# Fitting a nanobody to a DUF6378 protein

The target, a DUF6378 domain-containing protein from Pseudomonadaceae: MRAPDFLKAGLGHMQDRAVTYDKPQGERSMGMTVALANVLLAEKLREPLSEEDGWNFMELLKLVRSKQGEFKADNYEDRAAYAGLAGEAAFDERGPKAADQDCIFIEAAPPAGGRS

The starting binder, a 126-residue nanobody: QVQLVESGGGSVQAGGSLRLSCAASGNTDGIFLTGWFRQAPGKEREGVAALLILGRTVYYADSVKGRFTVSLDNAKNTVYLQMNSLKPEDTALYYCAALADDDDDDSDPGYPSGYWGQGTQVTVSA

Folding the sequences together gives this model.
Amino acid sequence: MRAPDFLKAGLGHMQDRAVTYDKPQGERSMGMTVALANVLLAEKLREPLSEEDGWNFMELLKLVRSKQGEFKADNYEDRAAYAGLAGEAAFDERGPKAADQDCIFIEAAPPAGGRS
Amino acid sequence: QVQLVESGGGSVQAGGSLRLSCAASGNTDGIFLTGWFRQAPGKEREGVAALLILGRTVYYADSVKGRFTVSLDNAKNTVYLQMNSLKPEDTALYYCAALADDDDDDSDPGYPSGYWGQGTQVTVSA
């Protein structure tokens, strides 16, 4: 396999995951995962986890897995997909707003930390 | 593959109690974490409680500690939220949520599947 093949396979995994795991209305299960983790870990966290944090954690798991045992291409392919998803989450949260547009009815950000 | 159905919502006066139920059906074997969320009009969805299924450890948001209790009936695949000493600020649409590991065997930690219920309304009058 050459470097572009890993990226192409990672794109395929990302698309397959969207069909299998995410809700039709566009809510990704990482959003729920992080929201539940924020309840679970509220007393240990200085700030709530973001969806980007969730994707970065998955990338770390694949990195650790890639150092264990024999070569498995999916360890690298999945890291590529998670990096893209982390970037998308970061862009949605703090990227430039195209002078536009998207109306305000996007929700699903977890609440700020549980101090109230 | 998993369906979650909430029930038990309704209207009560401040100081009252309600018990919400979340019944899980379908392929529930992989569920390892479940929780309750709520969303008031014009506000963001917030976590209320989380339950780790295996250890039956429950975590609560500070705003509900001491008033809300989560319990699990494994035989019915049902999680309950007992809400006591209700306040007007508890008024919200309450959602049940579950995370399941539908990964291949244990050789590769998969991407967890998330499931939401459709919500049940809780209204607390002053």
């Amino acid at each position: 396999m050459r470097a572009p093949d890993f990226l192409k396979a990672g794109l395929g995994h990302m698309q397959d995951r969207a069909v299998t795991y995410d809700k039709p209305q566009g809510e990704r299960s990482m959003g729920m995962t992080v929201a539940l983790a924020n309840v679970l870990l509220a007393e240990k966290l200085r700030e709530p986890l973001s969806e980007e944090d969730g994707w970065n954690f998955m990338e770390l798991l694949k990195l650790v897995r890639s150092k264990q045992g024999e070569f498995k291409a999916d360890n690298y392919e999945d890291r590529a997909a998670y990096a893209g998803l982390a970037g998308e989450a970061a862009f949605d949260e703090r990227g430039p707003k195209a002078a536009d547009q998207d109306c305000i009815f996007i929700e699903a950000a977890p609440p700020a930390g549980g101090r109230s | 593959q998993v369906q979650l159905v909430e029930s038990g919502g309704g209207s009560v006066q401040a100081g009252g109690s309600l018990r919400l139920s979340c019944a899980a059906s379908g392929n529930t074997d992989g569920i390892f974490l479940t929780g309750w969320f709520r969303q008031a009009p014009g506000k963001e969805r917030e976590g209320v409680a989380a339950l780790l299924i295996l250890g039956r450890t429950v975590y609560y948001a500070d705003s509900v500690k001491g008033r809300f209790t989560v319990s699990l009936d494994n035989a019915k695949n049902t999680v309950y939220l007992q809400m006591n000493s209700l306040k007007p600020e508890d008024t919200a649409l309450y959602y049940c949520a579950a995370l399941a590991d539908d990964d291949d065997d244990d050789s590769d930690p998969g991407y967890p599947s998330g499931y939401w219920g459709q919500g049940t309304q809780v209204t607390v009058s002053a």

Numbering runs sequentially along each chain and follows no antibody scheme.

The site is mostly helical. The target's Met32, Ala35, Leu36, Val39 and Leu40 form a hydrophobic strip, covered by the nanobody's framework and all three of its binding loops, CDR1 to CDR3. The long CDR3 also reaches target Arg17, Trp55, Lys62 and Arg65, while framework residues Arg45 and Lys65 form salt bridges with target Glu27 and Glu43, respectively.

Nothing here is measured in a laboratory: every structure and every outcome is a computed prediction. Each candidate is built from the best design so far, called the baseline, and compared with it. All edits are to the binder.

## CDR2 and the middle of CDR3

Are proline in place of Leu52, aspartate in place of Pro109 and tryptophan in place of Tyr111 together likely to make the binder stickier?

No, predicted binding is about unchanged, and the edits are dropped. Pro52 rests on target Leu40, as the leucine does. Position 109 trades packing on target Arg65 for a salt bridge to Arg17 and a backbone hydrogen bond to Tyr82. Trp111 keeps target Arg17 and Trp55 and adds Met14, Tyr21 and Leu85. The contacts do not explain why these additions bring no net gain.

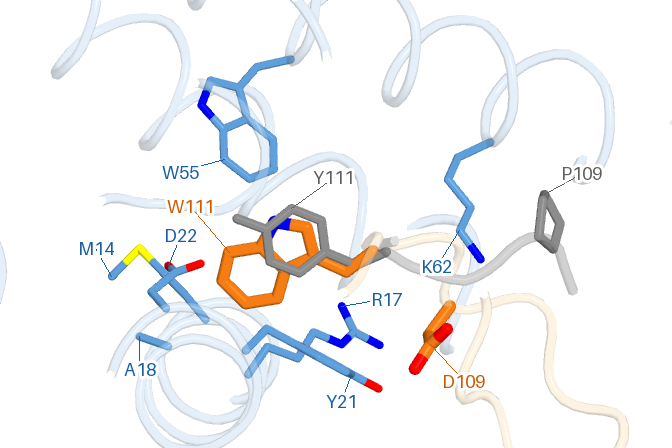
Tryptophan in place of Tyr111 and aspartate in place of Pro109, with old side chains gray, new ones orange, and target residues, including Arg17, Tyr21 and Trp55, blue. Only one of the repeated predictions is pictured each time, with dashes for its possible hydrogen bonds; the text follows the consensus of the predictions, so the two can differ.

Does lysine in place of Tyr111 affect how the binder binds?

It seems to: predicted binding weakens. The tyrosine lies against target Arg17 and Trp55, but the lysine candidate cannot be placed reliably on the target. A plausible cause is repulsion between the new positive charge and Arg17.

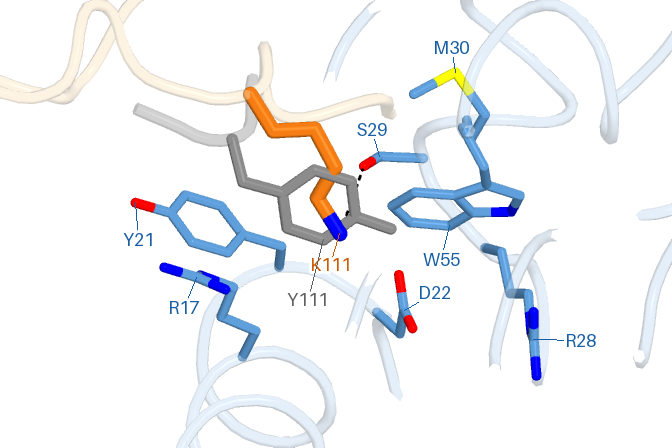
Lysine in place of Tyr111, with target Arg17, Tyr21 and Trp55.

## The surface facing target Leu36

With glycine in place of Ala50, does the candidate bind more tightly than the baseline?

No, it is predicted to bind less tightly. The alanine's methyl group, in CDR2, meets target Val39 and Leu40, and without it no dependable pose emerges. Glycine may leave a hydrophobic gap or loosen the backbone.

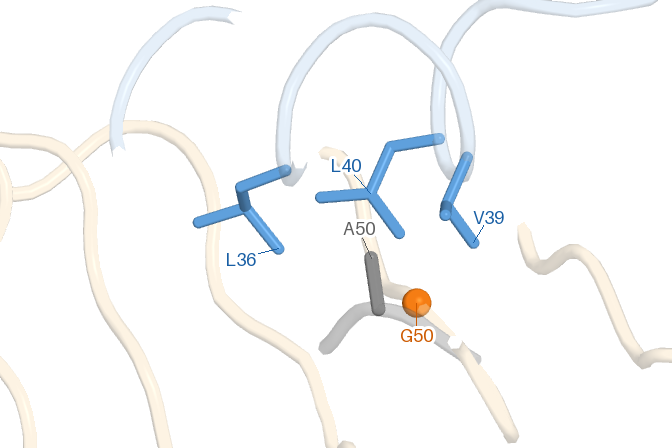
Glycine in place of Ala50, with target Leu36, Val39 and Leu40.

Does phenylalanine in place of Leu99 weaken or strengthen the association?

It weakens the modelled association. Leu99 in CDR3 nestles against target Met32, Thr33 and Leu36, whereas the candidate's placement is uncertain. Both side chains are hydrophobic, so the ring's size and rigidity are the likelier problem.

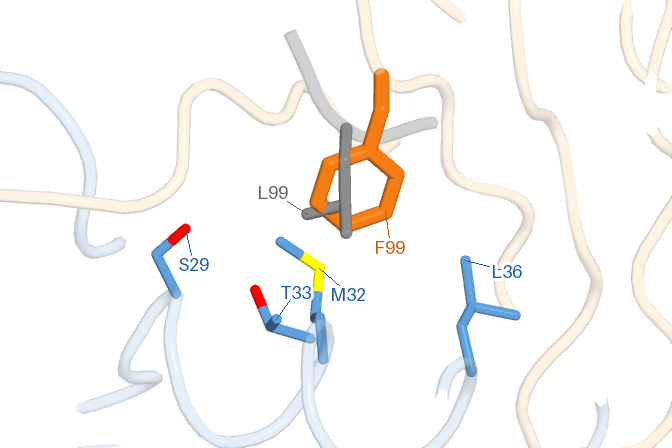
Phenylalanine in place of Leu99, with target Met32, Thr33 and Leu36.

Suppose someone claims that tyrosine in place of Gly35 makes a better binder. Agree or disagree?

Disagree; it is predicted to bind worse. Gly35 in CDR1 only grazes target Leu36, and tyrosine yields no trustworthy pose. Light contact need not mean spare room, and the ring probably crowds the helix.

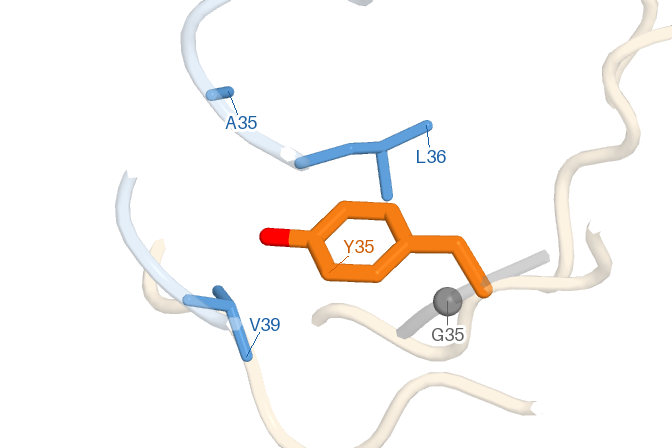
Tyrosine in place of Gly35, with target Ala35, Leu36 and Val39.

## Across the three binding loops

Is the combination of valine in place of Leu52, asparagine in place of Tyr111 and phenylalanine in place of Tyr115 an upgrade?

No, the prediction is more of a sidegrade. The shorter Val52 scarcely reaches target Leu40, and position 115 brushes target Met32 with either ring. Asn111 exchanges aromatic packing for hydrogen bonds to target Ser29 and Thr33, a backbone hydrogen bond to Arg17 and contact with Met30. Binder Ser107 and Asp108 lose their bonds to target Arg65. Gains and losses may cancel.

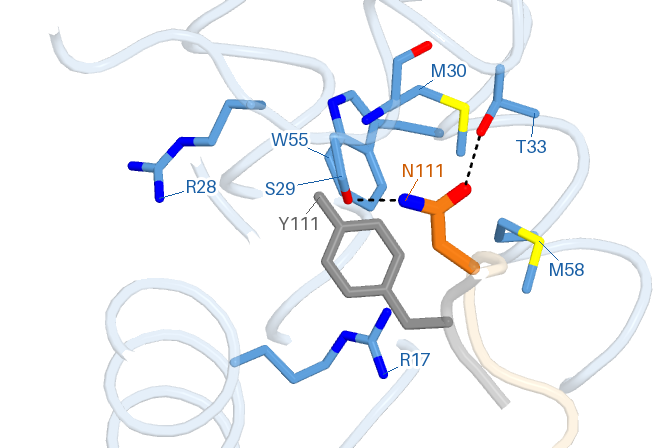
Asparagine in place of Tyr111, with target Arg17, Ser29, Met30 and Thr33.

Is glutamine in place of Leu33 likely to make the binder stickier?

No, it is expected to be less sticky. Leu33 in CDR1 sits against target Leu36 and Leu40, and the glutamine candidate finds no convincing pose. Those leucine side chains offer an amide no hydrogen bonds, which probably makes burying it costly.

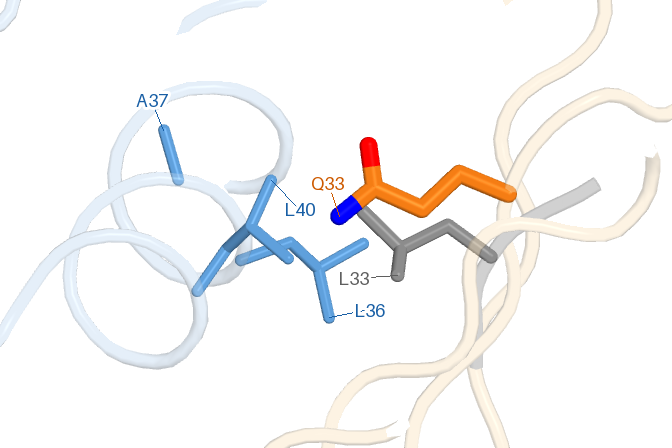
Glutamine in place of Leu33, with target Leu36, Ala37 and Leu40.

Does alanine in place of Gly114 affect binding?

It doesn't appear to in the prediction. The CDR3 glycine skims target Tyr21, Ser29 and Met32, and alanine packs against the last two. Binder Phe37 gains target Met32 and binder Tyr111 gains target Met58, but binder Leu99 loses Met32 and binder Ser107 loses its bond to target Arg65. Contacts are reshuffled without a net benefit.

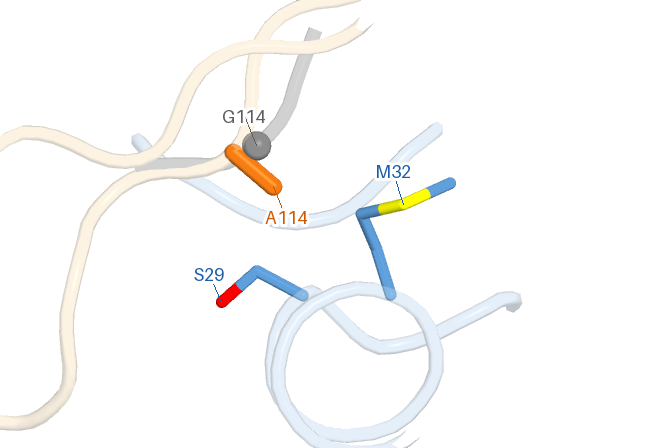
Alanine in place of Gly114, with target Ser29 and Met32.

With glutamate in place of Gly35, threonine in place of Ala50 and glutamate in place of Asp108, does the candidate bind more tightly?

No, computed binding is less tight, with no reliable pose. In the baseline, Gly35 and Ala50 face the hydrophobic strip, and Asp108 pairs with target Lys62 and Arg65, close to the acidic Asp74 and Asp78. Added bulk and polarity against the strip are reasonable suspects, but no single edit can be blamed.

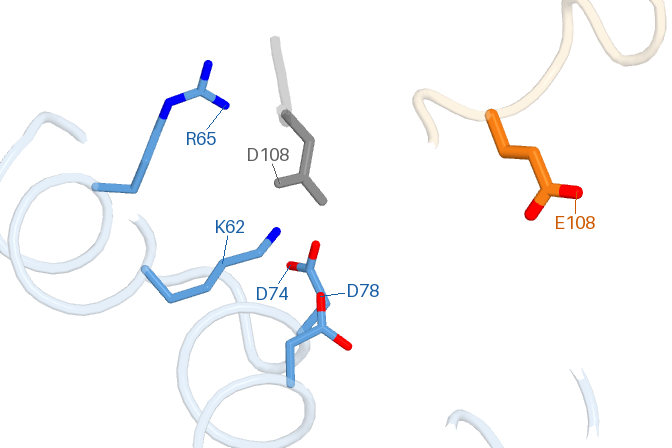
Glutamate in place of Asp108, with the candidate laid onto the baseline's pose beside target Lys62, Arg65, Asp74 and Asp78.

Does phenylalanine in place of Leu33 weaken or strengthen the association?

It is predicted to weaken it. Leucine's fit against target Leu36 and Leu40 gives way to an uncertain pose. Together with the glutamine result, this suggests that position 33 needs both a nonpolar surface and a suitable shape.

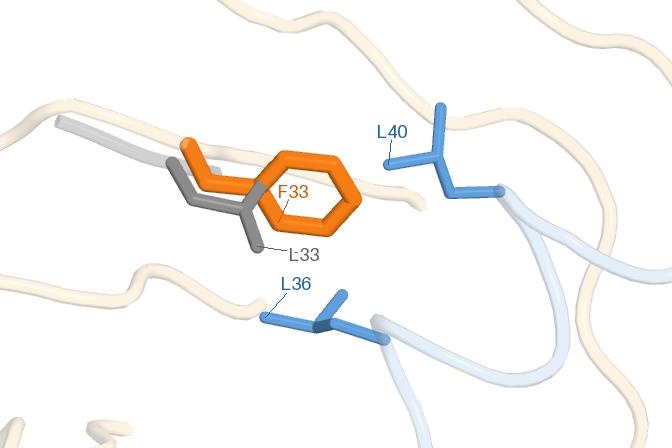
Phenylalanine in place of Leu33, with target Leu36 and Leu40.

## Along CDR3

Would you agree or disagree that leucine in place of Tyr111 makes a better binder?

Disagree; predicted binding is about equal. The pose shifts, and position 111 keeps target Trp55 while swapping Arg17 for Arg28 and Met30. Binder Ser107 loses its backbone hydrogen bond to target Arg65. An aromatic ring seems dispensable here.

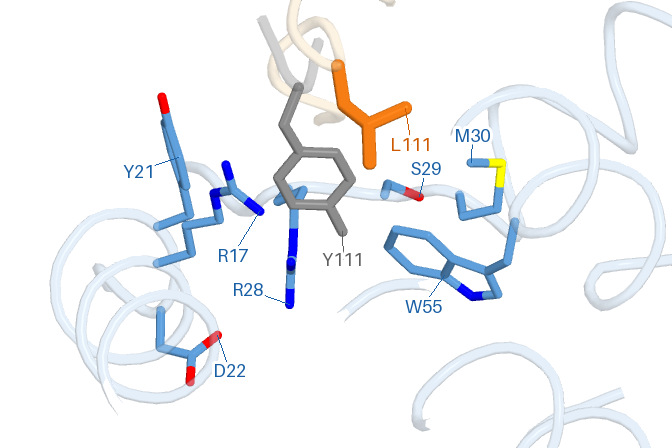
Leucine in place of Tyr111, with target Arg17, Arg28, Met30 and Trp55.

Is serine in place of Asp106 an upgrade?

No, it is a predicted sidegrade. Neither residue makes lasting contact with the target, so removing this charge plausibly matters little, although binder Tyr111 picks up target Ser29. The baseline is still the starting design.

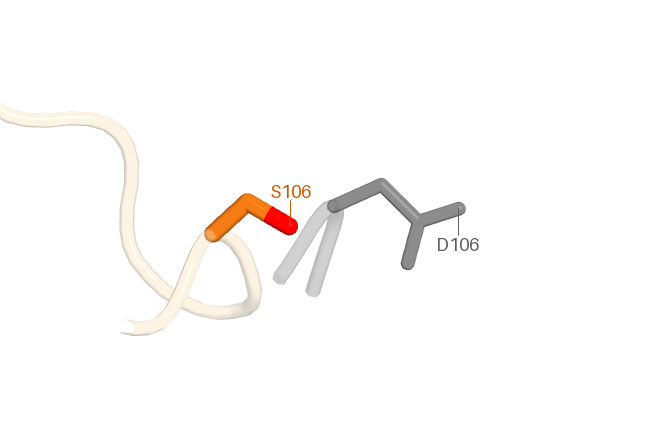
Serine in place of Asp106, with no target residue near enough to draw.

## CDR2 beside target Val39 and Leu40

Is serine in place of Tyr59 likely to make the binder stickier?

Yes, it is predicted to be stickier, and Ser59 joins the baseline. Like tyrosine, serine touches target Val39 and Leu40, but it also hydrogen-bonds to the backbone of Leu40, and the pose shifts. The shorter side chain may let CDR2 settle where its hydroxyl can meet that backbone.

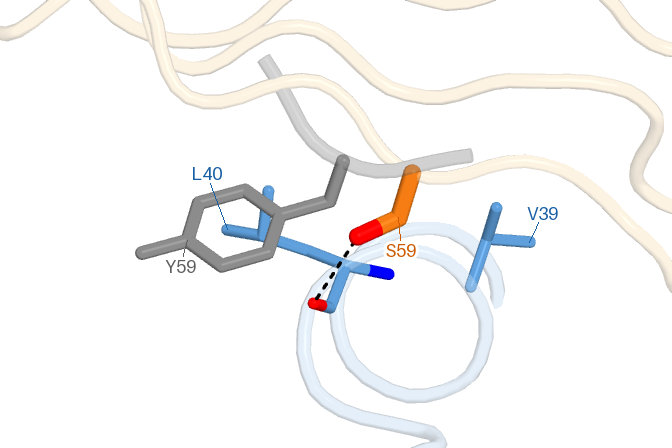
Serine in place of Tyr59, with target Val39 and Leu40.

## CDR3 and the surface around target Arg17

On this baseline, does tryptophan in place of Tyr111 affect binding?

Not noticeably in the prediction, so tyrosine stays. Both rings contact target Arg17, Tyr21 and Trp55, and tryptophan also reaches Met14, Tyr82 and Leu85. Binder Asp108, however, loses its salt bridge to target Arg65, which may offset the extra packing.

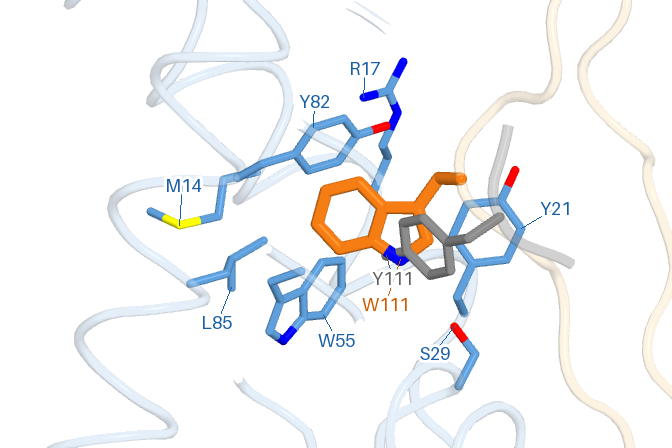
Tryptophan in place of Tyr111, with target Met14, Arg17, Tyr21, Trp55, Tyr82 and Leu85.

With glutamine in place of Asp106, does the candidate bind more tightly than the baseline?

No, it is modelled to bind about as tightly, and the edit is dropped. Like aspartate and serine, glutamine finds no steady partner on the target from this position.

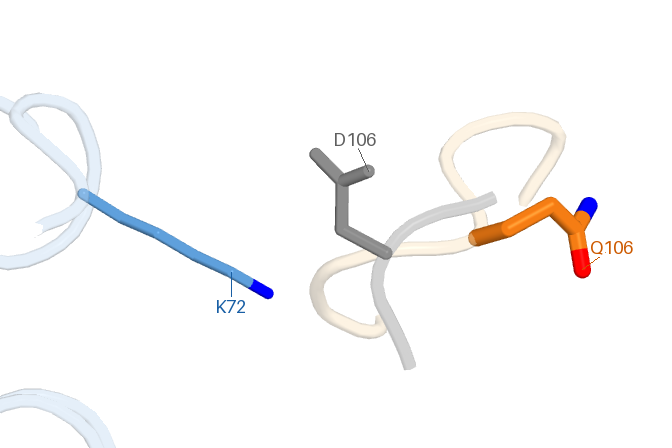
Glutamine in place of Asp106, with target Lys72.

Do tryptophan in place of Tyr111, phenylalanine in place of Pro112 and tyrosine in place of Ser113 together weaken or strengthen the association?

They greatly strengthen the predicted association, and all three enter the baseline. In a shifted pose, Trp111 retains target Arg17, Tyr21 and Trp55 and adds Ser29 and Leu85. Phe112 keeps proline's backbone hydrogen bond to target Ser29 and also leans on Thr33. Tyr113 lies against target Thr20 and Tyr21, which serine hardly reaches.

Elsewhere, binder Phe37 gains target Val39, binder Ser59 hydrogen-bonds to that valine's backbone, and binder Ala97 loses target Met32. Binder Asp108 gives up its salt bridges to target Lys62 and Arg65 and rests against Arg17. Broader aromatic packing plausibly drives the gain, but credit belongs to the group, since Trp111 alone changes little and the other two are never tried singly.

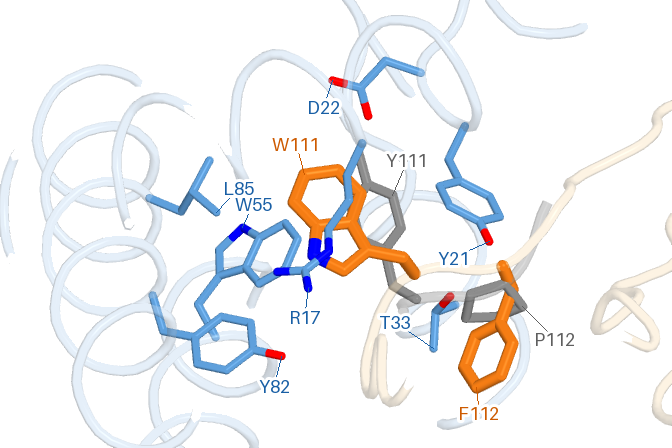
Tryptophan in place of Tyr111 and phenylalanine in place of Pro112, with the old binder laid onto the new pose beside target Arg17, Tyr21, Thr33 and Trp55.

Consider the claim that aspartate in place of Pro109 makes a better binder than this baseline. Agree or disagree?

Agree; it is predicted to bind better, and Asp109 is kept. Proline in this pose contacts target Leu61 and Lys62. Aspartate instead packs and forms a salt bridge with target Arg17, preserving the backbone hydrogen bond to Tyr82. Binder Trp116 also gains a hydrogen bond to target Glu27. The charge pair probably helps, though it also appears without benefit in the first candidate, so its value seems to depend on the surrounding residues.

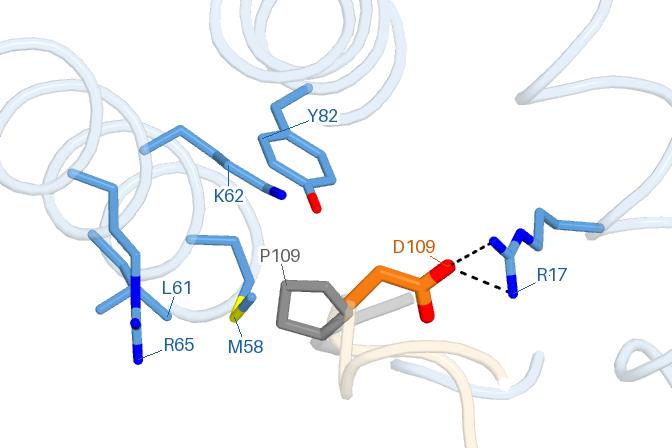
Aspartate in place of Pro109, with target Arg17, Leu61, Lys62 and Tyr82.

Is the combination of glutamate in place of Asp109, leucine in place of Phe112 and arginine in place of Tyr113 an upgrade?

No, it is a large predicted downgrade, and the baseline stands. Glu109 keeps the bond to target Tyr82 but pairs with Lys62 and Arg65 instead of Arg17. Leu112 only brushes target Tyr21, Ser29 and Thr33, losing the backbone hydrogen bond, and Arg113 retains target Tyr21 without Thr20.

Binder Trp111 trades target Ala18 and Ser29 for Tyr82, binder Ser59 loses its bond to target Val39, and binder Ala97 regains target Met32. Thinner packing and the redirected salt bridge may both contribute, but their effects cannot be separated.

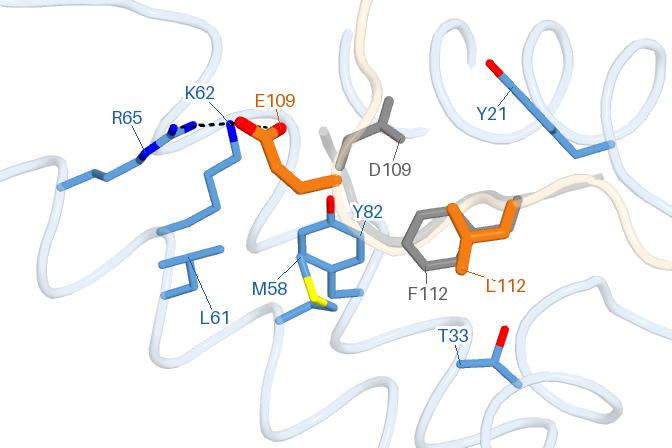
Glutamate in place of Asp109 and leucine in place of Phe112, with target Tyr21, Thr33, Lys62, Arg65 and Tyr82.

## The whole interface

The best design overall: QVQLVESGGGSVQAGGSLRLSCAASGNTDGIFLTGWFRQAPGKEREGVAALLILGRTVSYADSVKGRFTVSLDNAKNTVYLQMNSLKPEDTALYYCAALADDDDDDSDDGWFYGYWGQGTQVTVSA

It carries Ser59, Asp109, Trp111, Phe112 and Tyr113. It is predicted to bind far better than the starting design, with moderate confidence in the modelled interface.

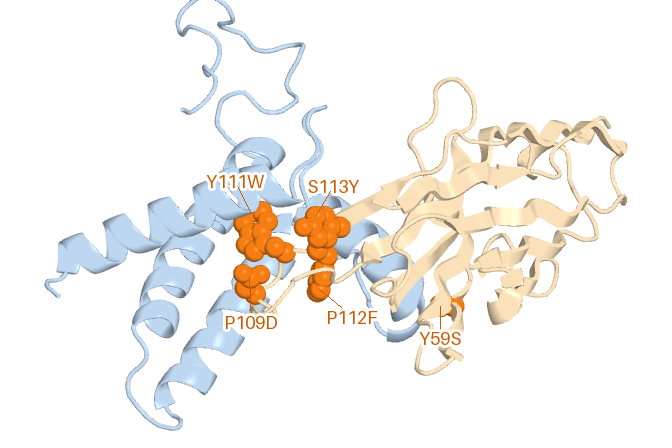
The whole final complex, with the target pale blue, the binder pale orange and side chains that differ from the start as orange spheres.

Against the target's hydrophobic strip, the predictions favor keeping the binder's close fit: leucines at 33 and 99, alanine at 50 and glycine at 35. They disfavor aromatic rings at 33, 35 and 99, a polar amide at 33 and loss of the methyl at 50. At 59 they prefer a small hydroxyl side chain that can bond to the target's backbone. The framework salt bridges from Arg45 and Lys65 and the packing of Phe37 and Trp116 remain in the final model, though no edit tests them.

In CDR3, the predictions favor aromatic residues together at 111 to 113, covering target Thr20, Tyr21, Thr33 and Trp55, and in that setting an aspartate at 109 to meet target Arg17. Position 111 accepts varied uncharged side chains, but lysine is best avoided there, and position 106 shows little to gain.